# A minibinder against a bacterial SCP orthologue domain

The target is an SCP orthologue domain-containing protein from Actinomycetota, and the sequence used may be one domain of it.

Target: MPARRRTDPEAGREALARWKADPASSGRTTTATAVRATLEELAERAPGHSVEVRVAPHGVVQCVEGPRHTRGTPPNVVETDAATWLSLAIGDLSWDDAVSAGRVRASGSRADLSALLPIVPASSLSSTL

Starting 72-residue binder: SNYEYDEEDIQRDMEELLKGERKEAKENGFSEEEFRKIFKLDEKGKVTYDSFEKGWFKMFALILEVRKKNNQ

Predicted starting complex, target first:
Amino acid sequence: MPARRRTDPEAGREALARWKADPASSGRTTTATAVRATLEELAERAPGHSVEVRVAPHGVVQCVEGPRHTRGTPPNVVETDAATWLSLAIGDLSWDDAVSAGRVRASGSRADLSALLPIVPASSLSSTL
Amino acid sequence: SNYEYDEEDIQRDMEELLKGERKEAKENGFSEEEFRKIFKLDEKGKVTYDSFEKGWFKMFALILEVRKKNNQ
């Protein structure tokens, strides 16, 4: 299988750790690196074309095996902002809470990422400063 | 690090995403004029970070409304 990652996994993990330590002080380059790395990891772990995950403004991936729609816009879409996505990715925010609070827009019967989250649990990130 | 994103990388990626969103908007019946207003594109067709972020969410919400109507 050809490599599909555009972001160095170590750089992504470091950016994610920096973001988690102080989200408010993280600049857009740190945030972009963390978002892209976690989206790429999701697509690698759950490859497919049945769900599109959009995290503005940094990226979009397709993931999850299953029936693929070849006509028009994908029927299963998850959209969220970067801070919400990264909170989900590290497990600090549950999928159900994010949906209930309106922080995630999920459209389509397969647009539920709860079984795939977290991507990089917070416990797996370095706590050293 | 050679793999960290910088401001130029972000701009380039936003421009690529904008191309896809323009196509999606057209397929759902939005004019180029409406698209440019939503993303607040300048005269060269460029977008700022802030206007891309706001436009992206707005455009998606409008497309979902069109999809709902087309599923009758």

The target site includes a helical stretch with R28, T29, A32, T33 and R36, a loop made of A56, P57 and H58 at its edge, and strands carrying R54, E79, R105 and S107. In the starting binder, Y5 and the helix 1 residues E7, I10 and D13 meet the helical stretch. Helix 3 lays its aromatic residues Y49, F52, W56, F57 and F60 across the target from R28 to the strands.

All structures here are predicted, and every effect on binding is computed from them, not measured. Each step modifies the parent, meaning the best design so far.

## The target's strands and central loop

Step 1 combines E24R, F52S, F57Q and F60K, and it underperforms in silico. In the parent, E24 has no stable contact, but the three helix 3 phenylalanines all do: F52 lies on target P57, F57 on target A56, E79 and D81, and F60 on target R54, V77 and E79. The variant cannot be placed reliably on the target. Losing so much nonpolar surface while adding positive charge near arginines is a plausible cause, though no single change can be blamed. The starting design remains the parent.

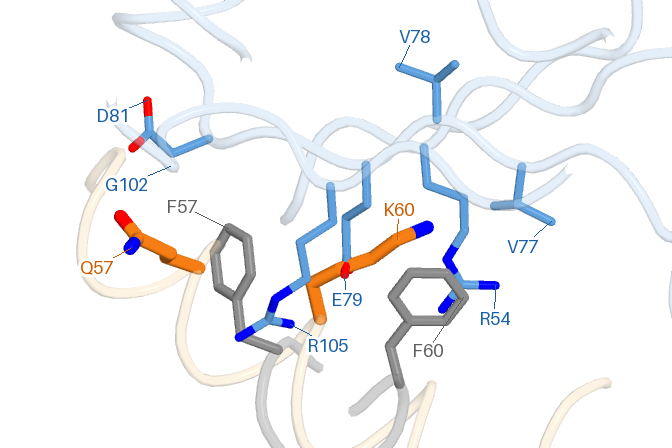
F57Q and F60K near target R54, V77, E79 and D81, with the variant laid onto the earlier pose, old side chains gray, new ones orange and target residues blue. In every panel, a dashed line is a polar contact in that particular model; the discussion ignores those that don't recur across predictions.

Step 2 makes E24D alone, which is predicted to be helpful. The glutamate on helix 1 had no lasting partner, whereas the aspartate grazes target R54 and G72, and binder E27 now rests against G72 as well. A shorter side chain may hold its negative charge more steadily near the arginine, but such light contacts explain little. D24 is carried forward.

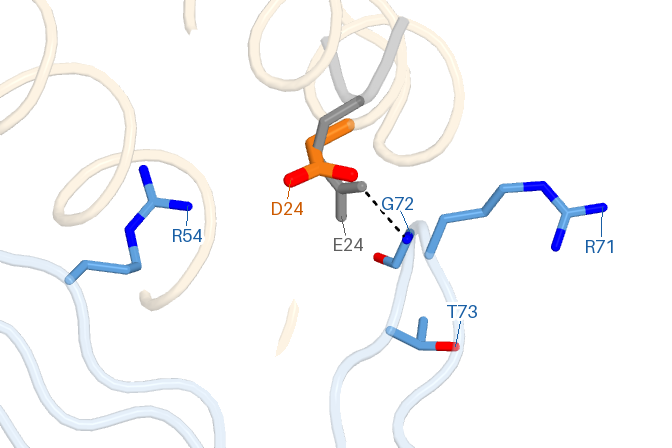
E24D with target R54, R71, G72 and T73.

In step 3, F60R with L64N underperforms the parent by a wide margin in silico. Binder F60 had covered target V77, E79 and R105, while L64 brushed target R105 and S107. With both helix 3 positions polar, no dependable binding mode emerges. As in step 1, position 60 has become cationic, and repulsion from the target's arginines may outweigh any attraction to its E79. Both changes are dropped.

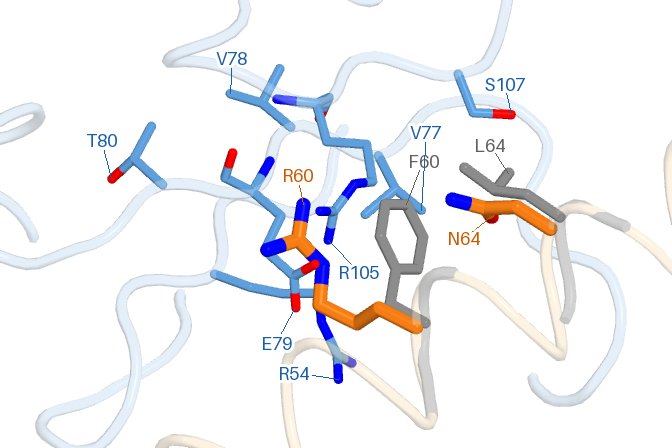
F60R and L64N near target R54, V77, E79, R105 and S107, with the variant laid onto the earlier pose.

Step 4 pairs G20L with F60M and outperforms the parent in silico. Glycine offered the target nothing, but leucine reaches target R54 and V60, and it is also a better helix former. M60 retains only target E79 from the phenylalanine's partners. The binder shifts, bringing its L17 against target R54, A56 and P57. Binder E27 leaves target G72, W56 leaves target R54, and R67 loses a hydrogen bond to the backbone of target P74. Position 60 evidently need not be aromatic, although the gain cannot be divided between the changes. Both are kept.

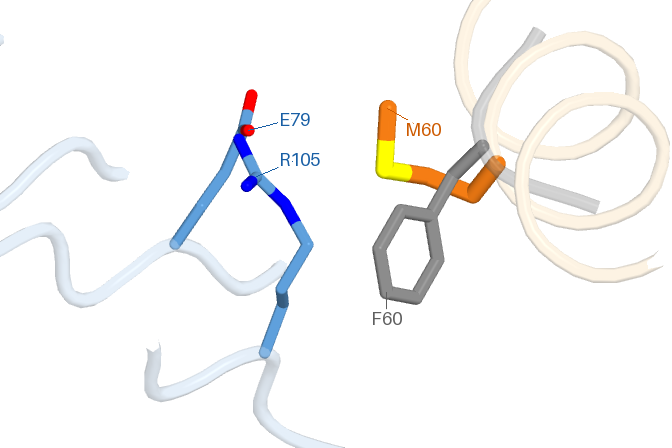
F60M with target E79 and R105, the old binder laid onto the new pose.

L17H and L64M, in step 5, are together predicted to be helpful. H17 occupies the leucine's place against target R54, A56 and P57, with a polar ring that may suit this partly charged patch. L64 had no regular contact in the shifted pose, but flexible M64 reaches target R105, whose long side chain offers some nonpolar surface. Binder I10, F52 and M60 gain target H58, A56 and V104, respectively. Against that, L20 loses target R54 and V60, and E21 loses its salt bridge to R54. This variant becomes the parent.

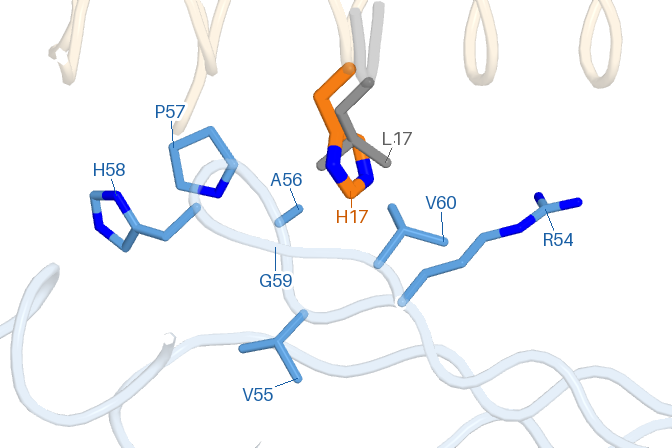
L17H beside target R54, A56, P57 and V60.

## The target's helical stretch and the loop beside it

Step 6 tests Y5A with Y49I, and the pair is predicted to be harmful. In the binder's N-terminal loop, Y5 lay across target A32, T33 and R36; alanine keeps A32 and has a backbone hydrogen bond to T33. On helix 3, isoleucine still meets target R28 and P57 but lacks the tyrosine's contact and hydrogen bond with H58. Binder I10 also loses H58. A new salt bridge from binder D9 to target R36 apparently does not offset the smaller side chains, and the parent stands.

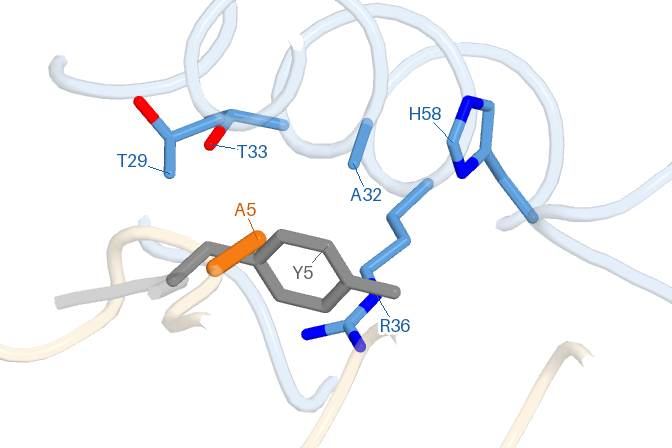
Y5A with target T29, A32, T33 and R36.

Step 7, E7Y plus F52Y, underperforms in silico. Y7 still leans on target R28 but cannot form the glutamate's salt bridge. Y52 has the same partners as F52, target A56 and P57, whose side chains offer its hydroxyl no hydrogen bond. Among other rearrangements, binder H17 trades target R54 for V60. The lost charge pair is a likely cost, though it is not isolated. Neither change is kept.

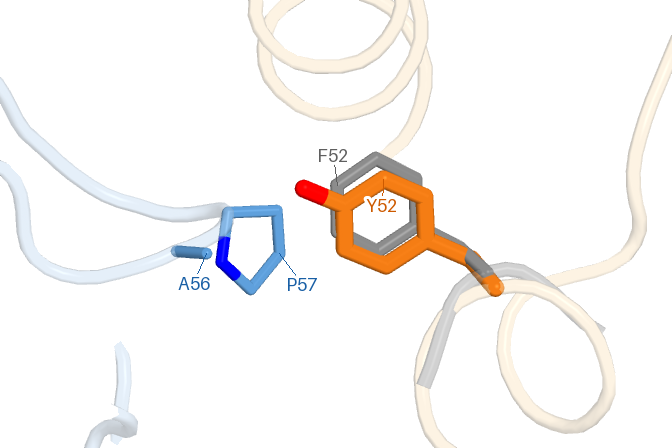
F52Y against target A56 and P57.

The combination of H17R and F52Y in step 8 is predicted to be harmful. R17 stays on target A56 and P57 and forms a salt bridge with E79, but gives up the histidine's contact with R54, perhaps through repulsion. Y52 again matches the phenylalanine's contacts. Its presence in both this step and step 7 casts suspicion on the hydroxyl without establishing a cost. The parent is unchanged.

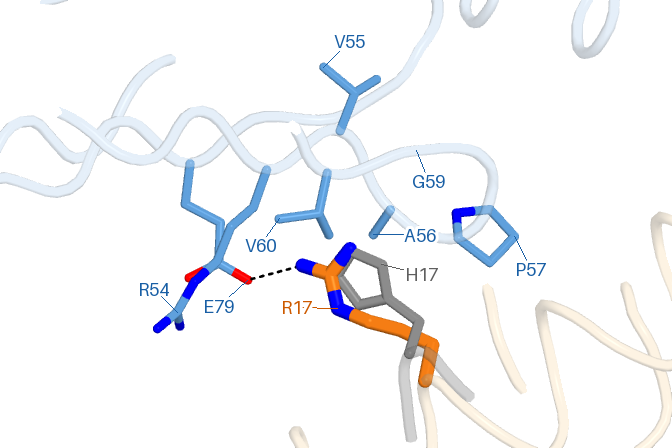
H17R among target R54, A56, P57, V60 and E79.

## The binder's N-terminus and the far end of helix 3

Step 9 introduces only S1H, which underperforms in silico. Neither residue holds a contact with the target, and the one difference is an added salt bridge between binder E4 and target R18. The contacts do not explain this result. S1 stays.

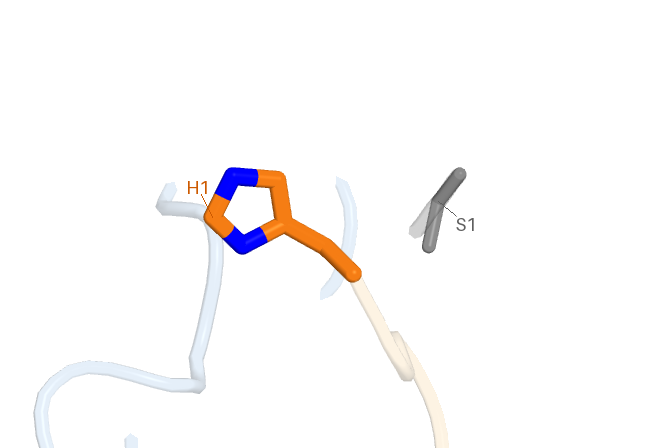
S1H, with the old binder laid onto the new pose and no target residue close enough to be drawn.

With N2P, Y5A and R67E, step 10 outperforms the parent in silico. Position 2 is away from the target before and after, and A5 gives up the tyrosine's contacts. On helix 3, R67 had placed a positive charge close to target R105, whereas E67 forms a salt bridge with it and a hydrogen bond to target S107. Binder D9 also pairs with target R36, H17 hydrogen-bonds to target E79, and L20 returns to target R54. Turning repulsion into attraction is the most natural explanation, but all three changes arrive together and all are carried forward. Y5A, part of a losing pair in step 6, is thus tolerable in this company.

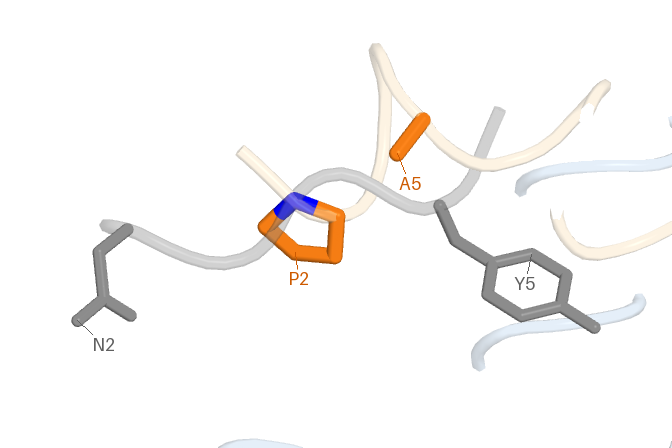
Y5A and N2P, with the old binder laid onto the new pose and no target residue near enough to appear.

Step 11 joins Y3S to M14W and is predicted to be very harmful. Y3 lightly touched target A11 and T33, and S3 instead skims target T7 and D8. On helix 1, W14 meets target P57 just as methionine did. Binder E7 no longer lies against target R28, nor I10 against H58. The bulky indole may displace helix 1, or the tyrosine may have supported the N-terminal loop, but the contacts hardly account for so large a drop. The variant is discarded.

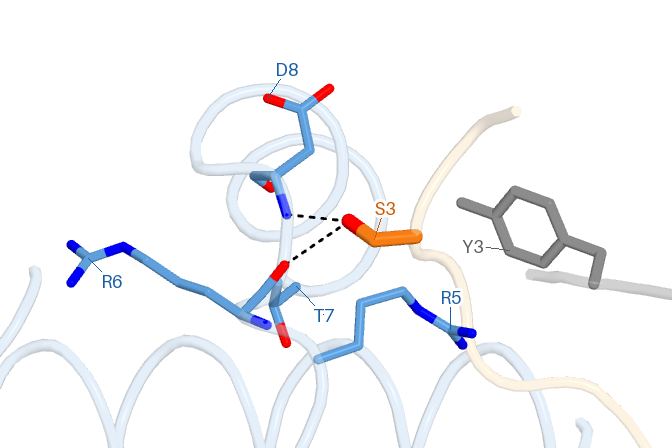
Y3S near target R5, R6, T7 and D8, with the old binder laid onto the new pose.

## Contacts around the target's arginines and E79

In step 12, E7D with I63H underperforms in silico. Aspartate keeps the charge but seems too short for target R28: the salt bridge disappears, leaving a glancing contact with target T29. H63 lies on target R105 as isoleucine did, while nearby binder E67 loses its hydrogen bond to target S107. Either end of the interface could be responsible, so E7 and I63 both remain.

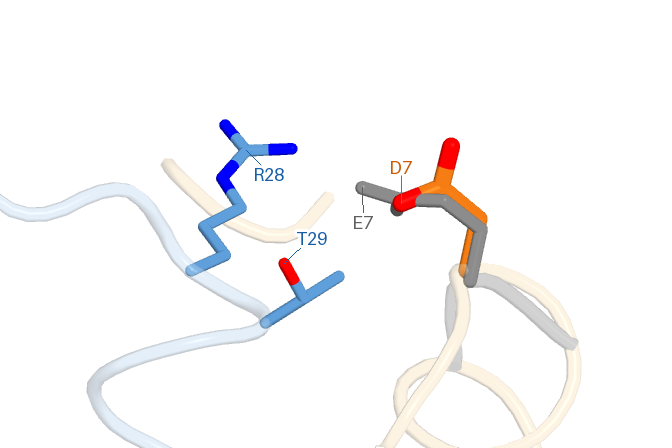
E7D with target R28 and T29.

Step 13 tries D13S and E21L, a pair predicted to be harmless but no improvement. Binder D13 had a salt bridge to target R36 and touched H58, whereas serine makes a hydrogen bond to R36. L21 removes a negative charge close to target E79 and only grazes that residue. The parent is retained.

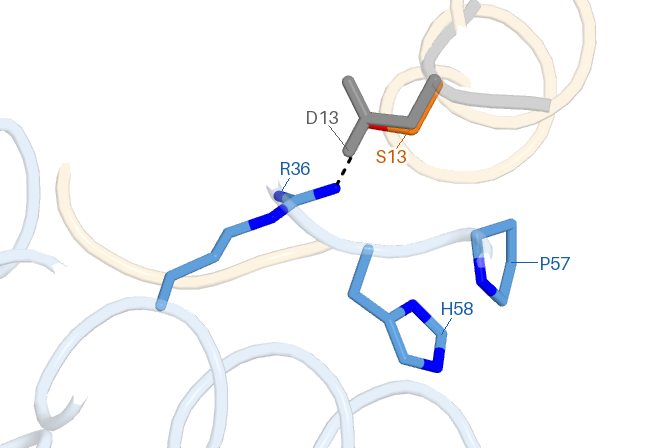
D13S with target R36, P57 and H58.

D13S on its own, in step 14, is also predicted to be harmless. Serine again hydrogen-bonds to target R36, this time keeping contact with H58. The salt bridge looks dispensable, perhaps because binder D9 pairs with the same arginine. Comparison with step 13 suggests that E21L adds little there. Binder I10 loses target H58 in both steps, so that loss alone is a poor explanation for the earlier declines. D13 stays.

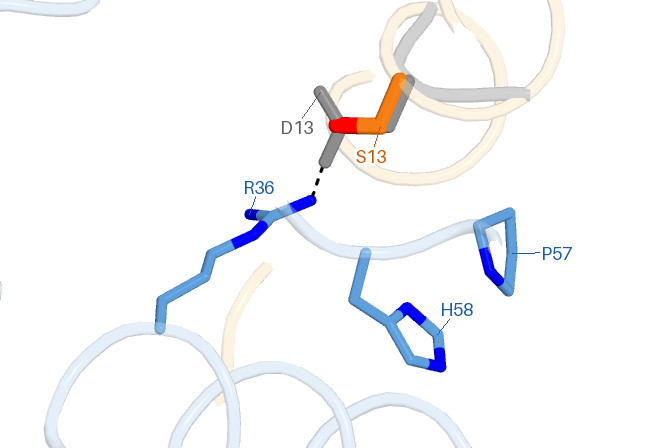
D13S as a single change, beside target R36, P57 and H58.

Step 15 brings D6T, E21L, W56F and N70K, and it outperforms the parent in silico. T6 brushes target T29 as aspartate did, and position 70 remains out of contact. L21 again removes the like charge near target E79. F56 covers the same target residues as the tryptophan, A56, E79, T80 and D81, without its hydrogen bond to E79. Binder E7 gains target T29 and M64 gains V104, while L20 loses target V60 and Y49 loses its hydrogen bond to H58. The smaller ring may let helix 3 settle better, but no change is isolated. All four are kept.

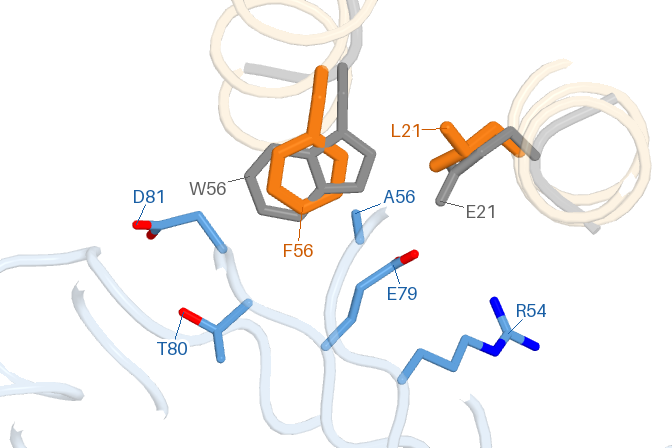
W56F and E21L with target R54, A56, E79, T80 and D81.

The changes in step 16 are E7D, D13E and D24N, and together they are predicted to be harmful. D7 again loses the salt bridge to target R28. In this parent, D13 touches only target H58, and the longer E13 adds a hydrogen bond to it and a salt bridge to R36. Binder D24 now pairs with both target R54 and R105, and neutral N24 forfeits those bridges, though it relieves repulsion with E79. Binder E67 also loses its bond to target S107. The losses seem to outweigh the gains, and the parent stands.

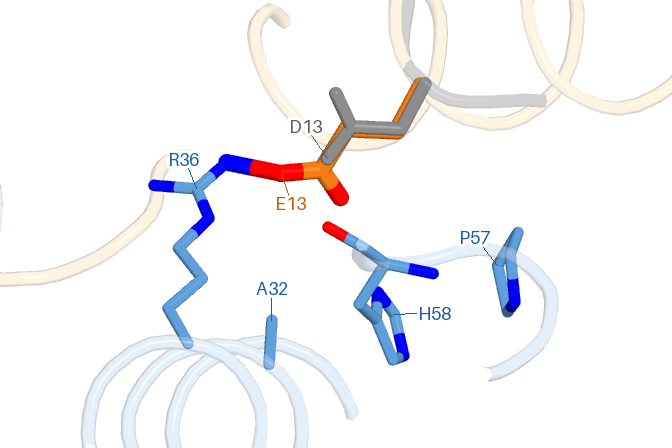
D13E with target A32, R36, P57 and H58.

Step 17 combines D9Q and Y49N and is predicted to be harmless, about level with the parent. Q9 replaces the salt bridge to target R36 with faint contacts to R6 and R36. N49 still meets target R28, the tyrosine's only remaining partner. Binder D13 gains target P57, while A5 and E7 lose their packing against target R36 and R28. Neither the charge at 9 nor the ring at 49 appears essential here. With no gain, neither change is adopted.

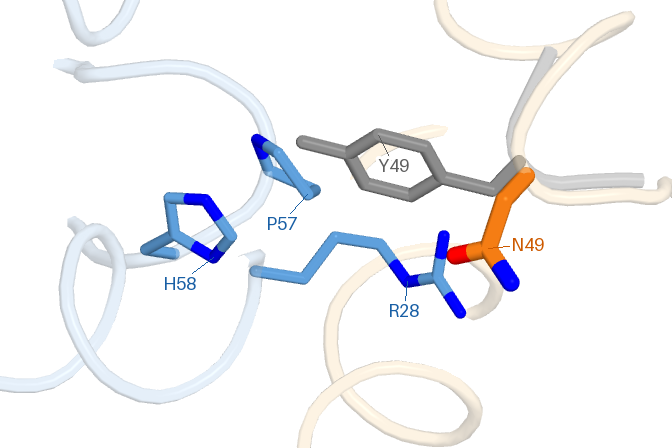
Y49N with target R28, P57 and H58.

## The complex as a whole

The best design comes from step 15 and carries N2P, Y5A, D6T, L17H, G20L, E21L, E24D, W56F, F60M, L64M, R67E and N70K. It far outperforms the starting binder in silico, with a confidently predicted interface.

Final binder: SPYEATEEDIQRDMEEHLKLLRKDAKENGFSEEEFRKIFKLDEKGKVTYDSFEKGFFKMMALIMEVEKKKNQ

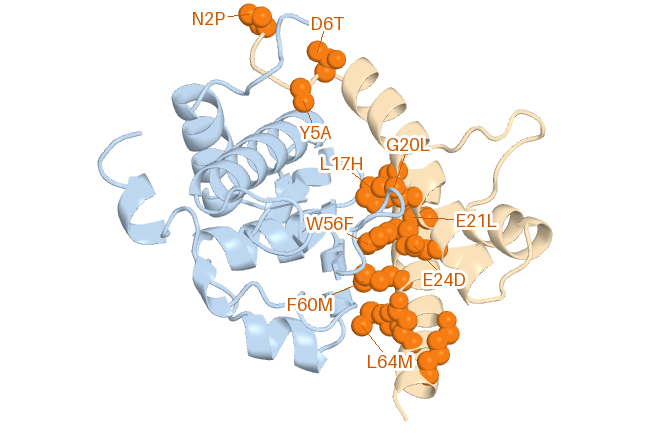
The whole final complex, with the target pale blue, the binder pale orange and side chains that differ from the start as orange spheres.

## What the target wants

The predictions favor acidic side chains that can reach the target's arginines: E7 for R28, D24 between R54 and R105, and E67 for R105 and S107. Length appears to matter, with glutamate preferred at binder position 7 and aspartate at 24. The salt bridges to target R36 look more negotiable, since either D9 or D13 can be replaced at little predicted cost.

Between these charges, the models favor a largely nonpolar surface. Binder I10 lies on the helical stretch, M14 and F52 on target P57, and H17 across target R54, A56 and P57 with a hydrogen bond to E79. L20 meets target R54, F56 and F57 cover the region around target D81, and M60, I63 and M64 gather around target R105.

The predictions argue against positive charge at binder positions 17, 60 and 67, stripping the nonpolar face of helix 3, and shortening or neutralizing E7. They also counsel caution with Y3S, M14W and F52Y. Most of these preferences are inferred from combined changes, and whether any of the designs really binds is unknown.